Mutating a minibinder against a Cellulosimicrobium McjB domain protein

The target is a Cellulosimicrobium protein containing a microcin J25-processing protein McjB C-terminal domain; the sequence may cover just one domain.

Target sequence: MSVRSAVGAFWRGARRLPPRQWPGVLRTVALVACVETGLRTARLPRVARWLGVPLAEAGPCAGSGTPGATGSEPMPLELAPRERAGVRDARRVLSVPGVDGTCLRQALVVGHVLRRRGPRLVLGVAKRDGTVSAHAWVEVQGWVVDDFHLHAGRPAGFERLPATPA

Starting minibinder, 69 residues: SKEEEFKKAFKEFVKKFNKAAKDEDADGKDILEVFYDFMEKVKDLISPDDFADLYLKLFKELGIPFYNQ

Here is the predicted structure of the unmutated complex.
């Protein structure tokens, strides 16, 4: 993807937005740039803390608030209008061709949008069809935030990795 | 030395990871166990802030891609 083609694609998408949505999109572009810069220049735990999405503690034996830990449905989570707009804008910006929209960036950006809810960044691993892969998502108030949506349980097949020792 | 202990633990980890990754009967919990064992061995050798960065370095070193939906 050339820079010229990426700029053209972004401009065409941006022009279809109502003018009132432009400030949120621009703030989100700045946030994504900050996340990318932070990941290239600092350690992940520091970036995560700075964004308000600290790494989740301890692995599979983590306390209450871990999705699926109690076997009951989490309390309903109703996002405020600003949070919904922020998640929408995150999806828009991180889906632009040429933008690194991988799960780690998604988790950090969306986690920051939801930072007042006490979110935690989680890393996990899975093995499928002989292939090991890693994943990053957000846990907040008993919910998982992954692929810009709320889920009642961990991404299928992924085991939570321990974040730090006690 | 701490560096020698880390290198020994890391070599052990790579062997265990490759074995579990290739084992047709091993699943994600077996992979998690390999990571847990390694982290327990190195927890006193690295700072708490280095712990999560270690995962990113391990993923890169072992060629573990991030899942892409």
């Amino acid at each position: 993807m050339s820079v010229r083609s990426a700029v053209g694609a972004f401009w065409r998408g941006a022009r279809r937005l109502p003018p009132r949505q432009w400030p949120g999109v621009l703030r989100t572009v700045a946030l994504v740039a900050c996340v990318e810069t932070g990941l290239r220049t600092a350690r992940l735990p520091r970036v995560a803390r700075w964004l308000g999405v600290p790494l989740a503690e301890a692995g599979p034996c983590a306390g209450s608030g871990t999705p699926g830990a109690t076997g009951s449905e989490p309390m309903p989570l109703e996002l405020a209008p600003r949070e919904r707009a922020g998640v929408r804008d995150a999806r828009r910006v991180l889906s632009v061709p040429g933008v690194d929209g991988t799960c780690l960036r998604q988790a950090l950006v969306v986690g920051h949008v939801l930072r007042r809810r006490g979110p935690r960044l989680v890393l996990g691993v899975a093995k499928r069809d002989g292939t090991v892969s890693a994943h990053a998502w957000v846990e907040v108030q008993g919910w998982v935030v992954d692929d810009f949506h709320l889920h009642a349980g961990r991404p299928a097949g992924f085991e939570r990795l321990p974040a730090t020792p006690a | 030395s701490k560096e020698e202990e880390f290198k020994k633990a890391f070599k052990e980890f790579v062997k265990k990871f490759n074995k579990a990754a290739k084992d047709e009967d091993a699943d994600g919990k077996d992979i998690l166990e390999v990571f847990y064992d390694f982290m327990e061995k190195v927890k006193d050798l690295i700072s708490p802030d280095d712990f999560a960065d270690l995962y990113l370095k391990l993923f890169k070193e072992l060629g573990i891609p991030f899942y892409n939906q």

The target's site includes strand residues from L123 to H135, helical residues such as L44, P45 and C103, and a loop from F158 to A166. All structures and binding effects here are computed, not measured, and may be mistaken.

Problem: What does F66L, in the binder's tail loop, do to the starting design?

Solution: Predicted binding is reduced. F66 rests against target C103, A134 and H135. Leucine keeps the first two but misses H135, so the ring may reach further across this patch.

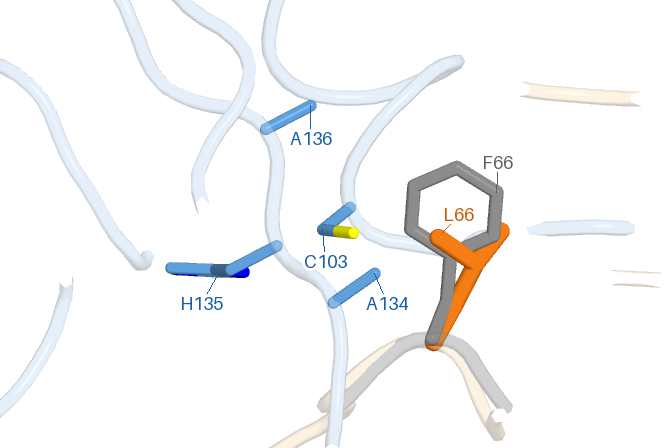
F66L near target C103, A134 and H135, with the old side chain gray, the new one orange and target residues blue. These views use one predicted model apiece and draw its polar contacts as dashes; only those that persist from model to model count as bonds in the text.

Problem: How does D23S, in the loop after helix 1, fare?

Solution: Predicted binding is essentially unchanged. Both residues hydrogen bond to target K127 through their backbone, which probably makes the acidic side chain dispensable. The starting design remains the current lead.

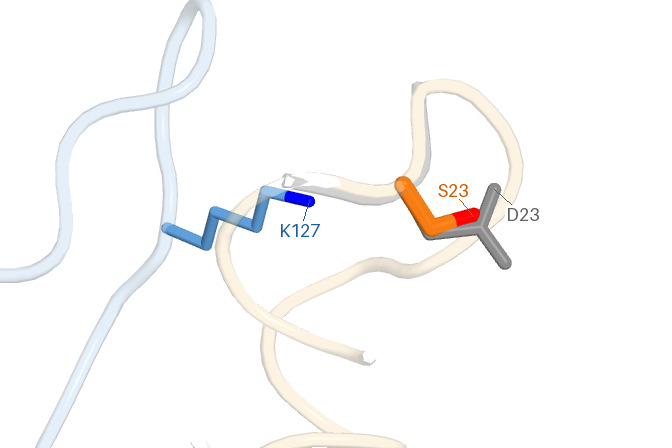
D23S beside target K127.

Problem: What follows from Y67P in the tail?

Solution: The mutation is predicted to destabilize the complex. Y67 forms a backbone hydrogen bond with target A134 and lies against H135 and F158. Proline trades all this for a contact with target C103. It has neither an amide hydrogen nor an aromatic ring, and either absence could matter.

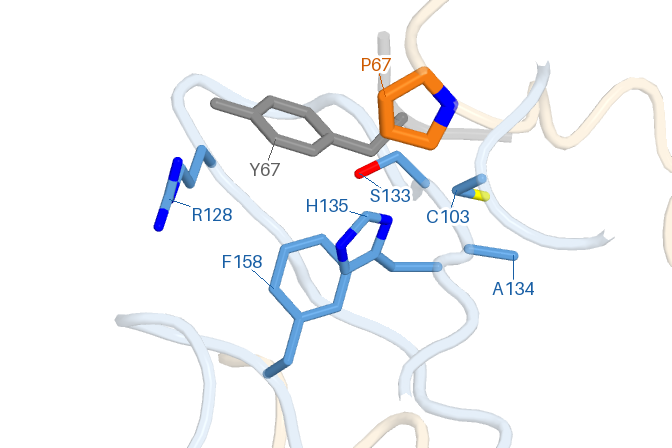
Y67P with target C103, A134, H135 and F158.

Problem: What is the effect of I31L in helix 2?

Solution: The modelled interface deteriorates sharply. I31 nestles among target V125, K127 and V132, whereas leucine loses V125. The two side chains are the same size, which suggests that the position of the branch matters against these strands.

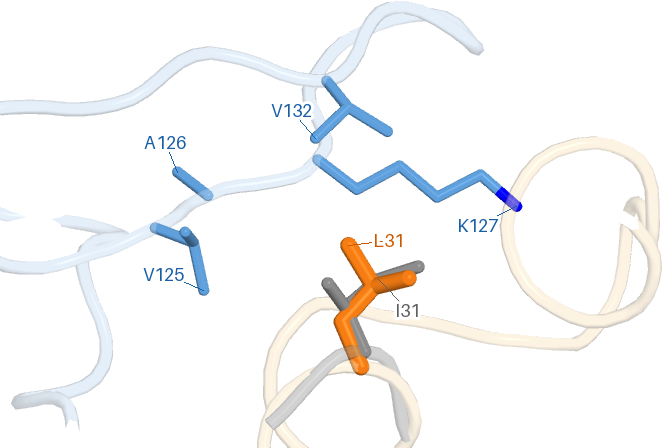
I31L with target V125, K127 and V132.

Problem: How does a design combining F17I in helix 1, L32I in helix 2, and P48E and F51W in helix 3 compare?

Solution: The predicted effect is negative. I17 gives up the phenylalanine's contact with target V132, and binder I31 parts from target K127, although I32 adds target V125. Positions 48 and 51 keep their partners. Weaker packing near the target's V132 is a plausible cause, but the mutations cannot be separated.

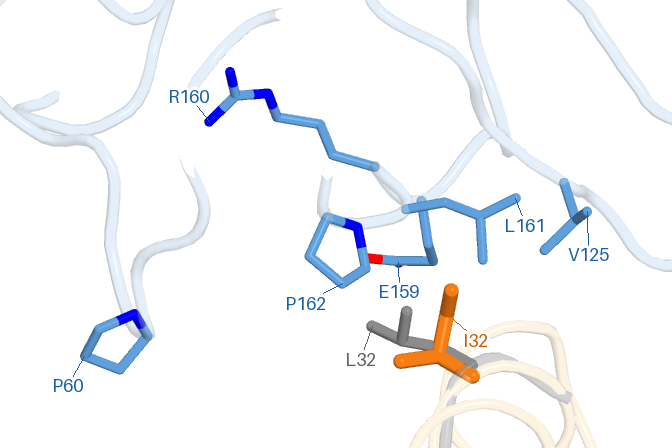
L32I with target V125, E159 and L161.

Problem: What does F17L do by itself?

Solution: It is predicted to be harmful. Leucine only grazes target V132, and the salt bridge from binder D49 to target R49 disappears. Together with the isoleucine variant, this suggests that reaching V132 takes the longer aromatic side chain.

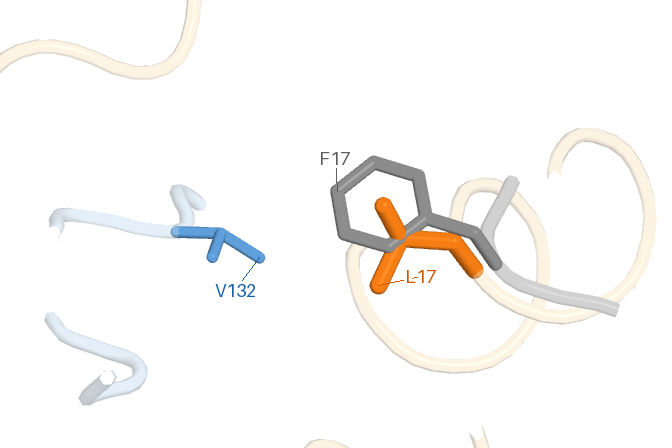
F17L beside target V132.

Problem: What happens with Y36V in helix 2?

Solution: Predicted binding is improved, and this design becomes the current lead. Valine sits against target P162 just as tyrosine does, so a small nonpolar group seems sufficient there. The salt bridge from binder D49 to target R49 is lost, and the contacts do not explain the gain.

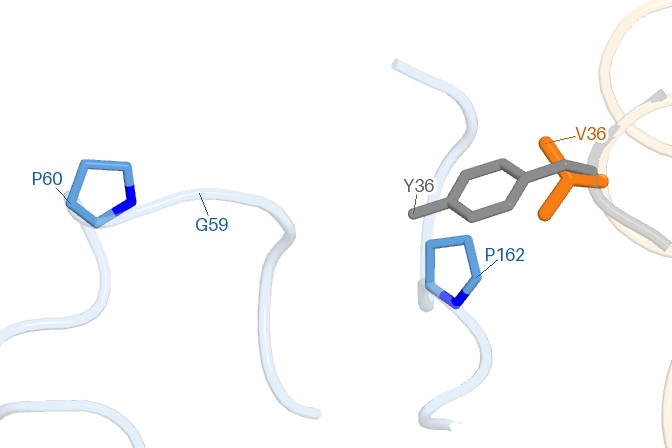
Y36V with target G59, P60 and P162.

Problem: With V36 in place, what comes of F51I, Y55F and L56R in helix 3, plus Y67D?

Solution: They are predicted to destabilize the complex greatly. I51 loses target T164, and R56 loses target L104. F55, lacking the hydroxyl, no longer hydrogen bonds to the backbone of target P162 and also leaves L123. D67 keeps its bond to target A134 but swaps packing against H135 for a backbone hydrogen bond. Thinner packing and a charge among target leucines may both contribute.

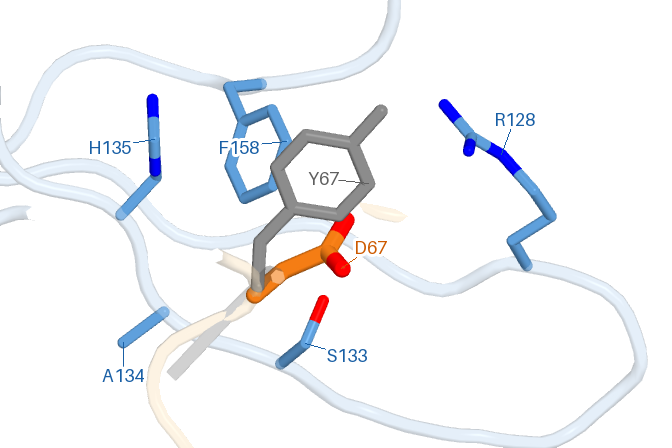
Y67D with target A134, H135 and F158.

Problem: How does L32I fare alongside A52L, D53N and F59L in helix 3?

Solution: The predicted effect is strongly negative. I32, L52 and N53 pick up target V125, A163 and P45, respectively, but N53 lacks the aspartate's hydrogen bond to the backbone of target L44. F59 spans target V125, A134 and L161, while leucine reaches only A134. The added contacts apparently cannot offset such losses.

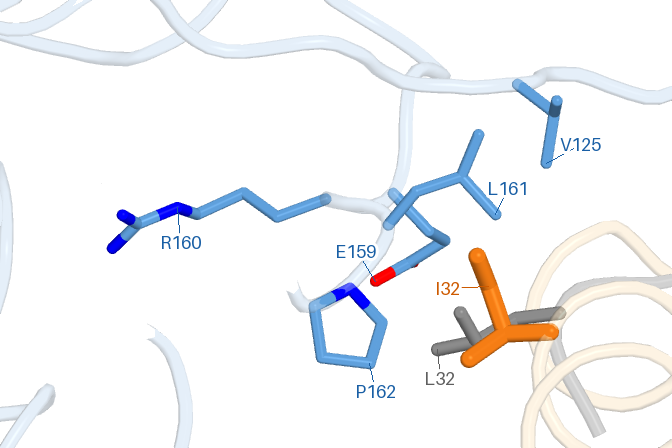
L32I among target V125, E159, R160 and L161.

Problem: What do V36L, A52M, D53F and the tail mutation P65R do together?

Solution: Predicted binding is greatly reduced. L36 still meets target P162, but M52 leaves target P45 and L55 for T164. F53 drops the hydrogen bond to target L44, R65 drops the one to target A134, and binder D50 loses its salt bridge with target R43. The bulkier residues on helix 3 may push the binder out of position.

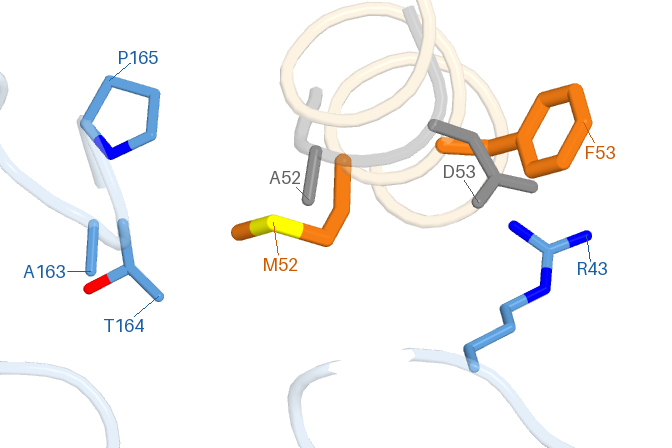
A52M and D53F near target R43 and T164, with the old binder laid onto the new pose.

Problem: What results from K8A in helix 1, L32K and E40Q in helix 2, and A52P?

Solution: The modelled interface improves, and all four mutations join V36 in the current lead. P52 keeps target P45 and L55 and adds L44; its compact ring plausibly suits this nonpolar patch and its place early in helix 3. K32 exchanges packing against target L161 for a hydrogen bond to the backbone of R160. Q40 loses the glutamate's bond to target A166, and position 8 makes no lasting contact either way. No single mutation can be given the credit.

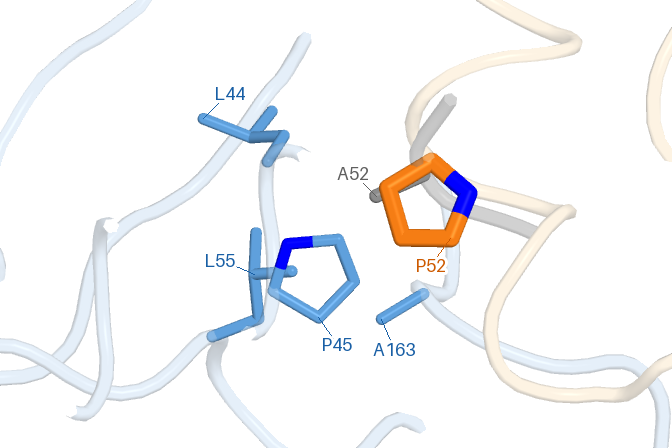
A52P with target L44, P45 and L55.

Problem: How does this lead respond to K22R in helix 1, K29D in helix 2, and I64S and Q69S in the tail?

Solution: The combination is predicted to be harmful. D29 puts a negative charge beside the negative target E159. I64 covers target V132, S133 and A134, but serine holds only V132, albeit with a new hydrogen bond, and binder P65 loses its backbone bond to target A134. Positions 22 and 69 stay peripheral. Repulsion and a loosened tail are both likely costs.

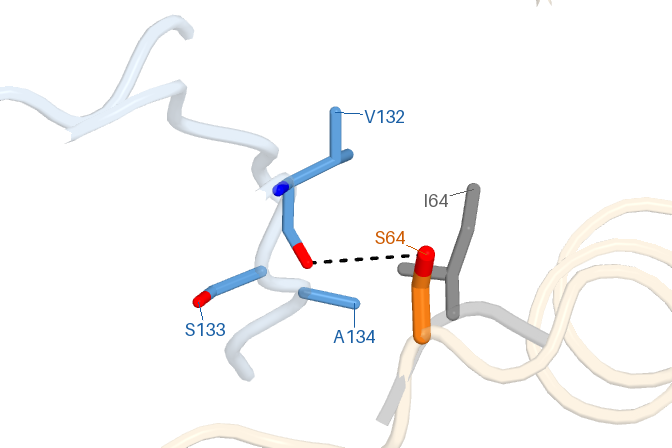
I64S with target V132, S133 and A134.

Problem: What does Q40N do?

Solution: It is predicted to be harmless, with no clear benefit, so the current lead keeps Q40. Glutamine brushes target P165 and A166, while asparagine hydrogen bonds to the backbone of A166. A bond at the very end of the target chain may be too exposed to add much.

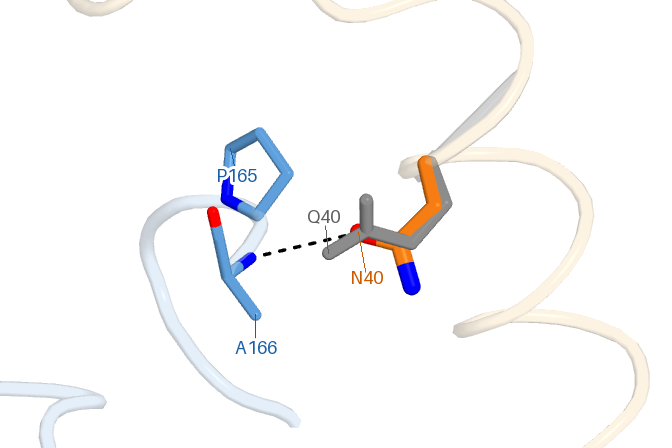
Q40N beside target P165 and A166.

Problem: How does F66L behave in the current lead?

Solution: Predicted binding is about the same, and F66 stays. Leucine again loses target H135 and retains C103 and A134, but now also touches T102. That contact may compensate, which would explain why the mutation costs more in the starting design.

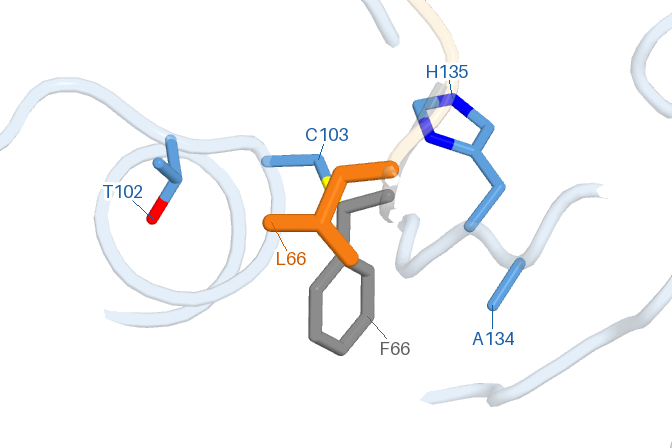
F66L with target T102, C103, A134 and H135.

Problem: What comes of A20I, F35Y and K57P, one in each helix, together with P65A?

Solution: The modelled interface deteriorates severely. I20 loses the backbone hydrogen bond to target K127, while Y35 adds target P162 and A65 preserves the bond to target A134. Binder D50 and P52 lose target R43 and L44, respectively. Proline in the middle of helix 3 may distort it, though this design does not isolate that effect.

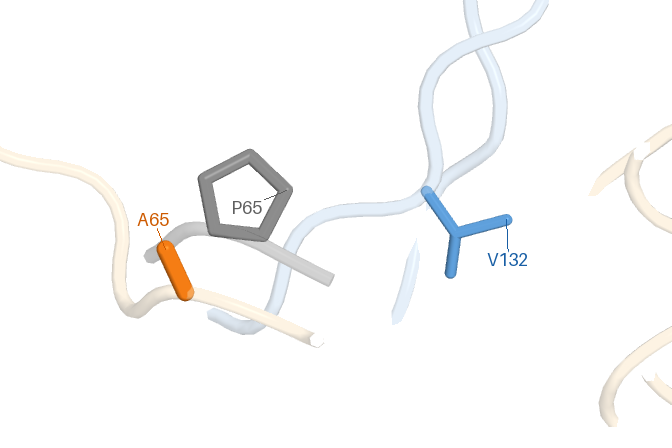
P65A near target V132.

Problem: What is the outcome of K22R, L56M, I64S and P65A?

Solution: This set is predicted to be very harmful. S64 has no lasting hold on the target, and A65 loses the backbone bond to target A134. R22 stays marginal, and M56 shifts from skimming target L44 and L104 to lying against L123. Both designs containing I64S lose the A134 bond, hinting that isoleucine anchors the tail.

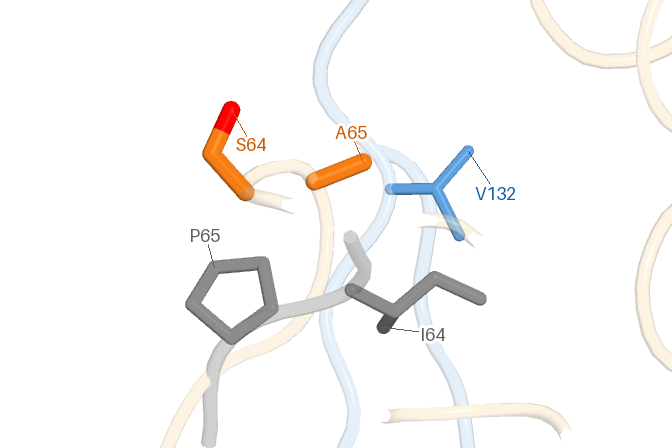
I64S and P65A near target V132, with the old binder laid onto the new pose.

Problem: What does Q69R do at the binder's C-terminus?

Solution: The predicted effect is neutral, and the mutation is not kept. Glutamine hardly reaches target D147, whereas arginine forms a salt bridge with it. Pinning down a mobile, solvated chain end may cost about as much as the pair returns.

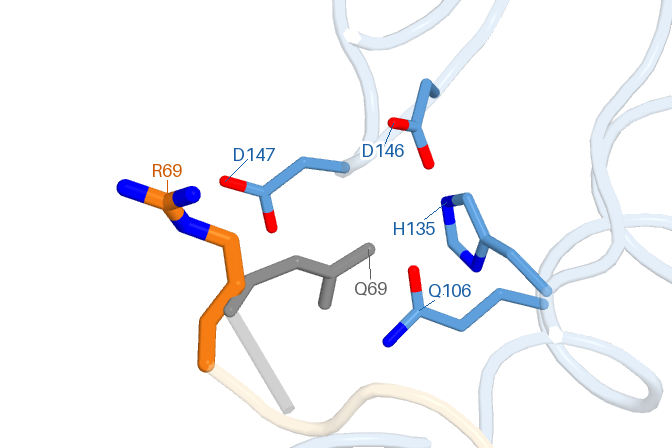
Q69R with target H135, D146 and D147.

Problem: What happens when F59L is made alone?

Solution: It is predicted to destabilize the complex. Leucine again keeps target A134 but loses V125 and L161. Binder P52 and D53 also stop packing against target L44, and binder Y55 leaves target L123. The phenyl ring appears to bridge the target's strands and loop while helping to seat helix 3.

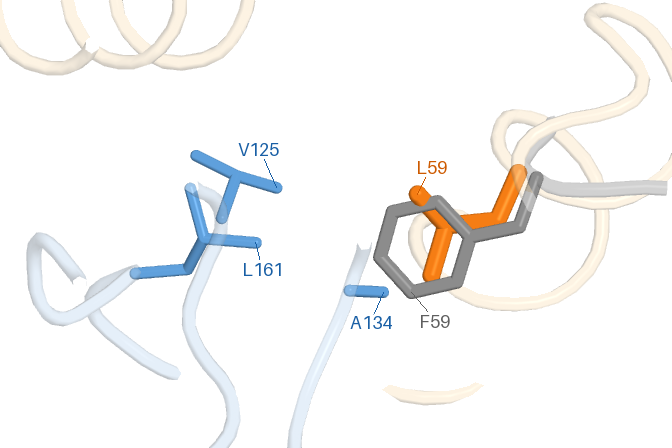
F59L with target V125, A134 and L161.

The best design overall carries K8A, L32K, Y36V, E40Q and A52P. Its predicted binding is greatly improved over the start, and its interface is modelled with confidence.

Final sequence: SKEEEFKAAFKEFVKKFNKAAKDEDADGKDIKEVFVDFMQKVKDLISPDDFPDLYLKLFKELGIPFYNQ

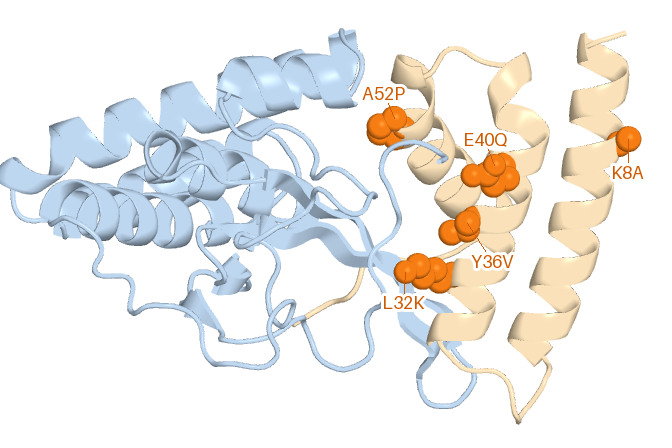
The final complex, with the target pale blue, the binder pale orange and side chains that differ from the start as orange spheres.

Against this target, the predictions favor closely fitted nonpolar side chains on its strands: binder F17 at target V132, the branched I31 and aromatic F59 at target V125, and I64 along target V132 to A134. They also favor backbone hydrogen bonds from the end of helix 1 to target K127, and from binder P65 and Y67 to target A134. Phenylalanine is the safer choice at binder position 66.

Along the target's C-terminal loop, they favor valine over tyrosine at binder position 36 and, judging only from combined mutations, hydrogen bond donors at 32 and 55. The same caution applies to a compact P52 and acidic D50 and D53 facing target R43 to P45. The predictions argue against shrinking the nonpolar anchors or placing proline at 67, and less directly against proline at 57, bulk at 52 and 53, arginine at 56 or an acid beside target E159. Extra polar bonds from binder positions 40 and 69 bring no clear predicted gain.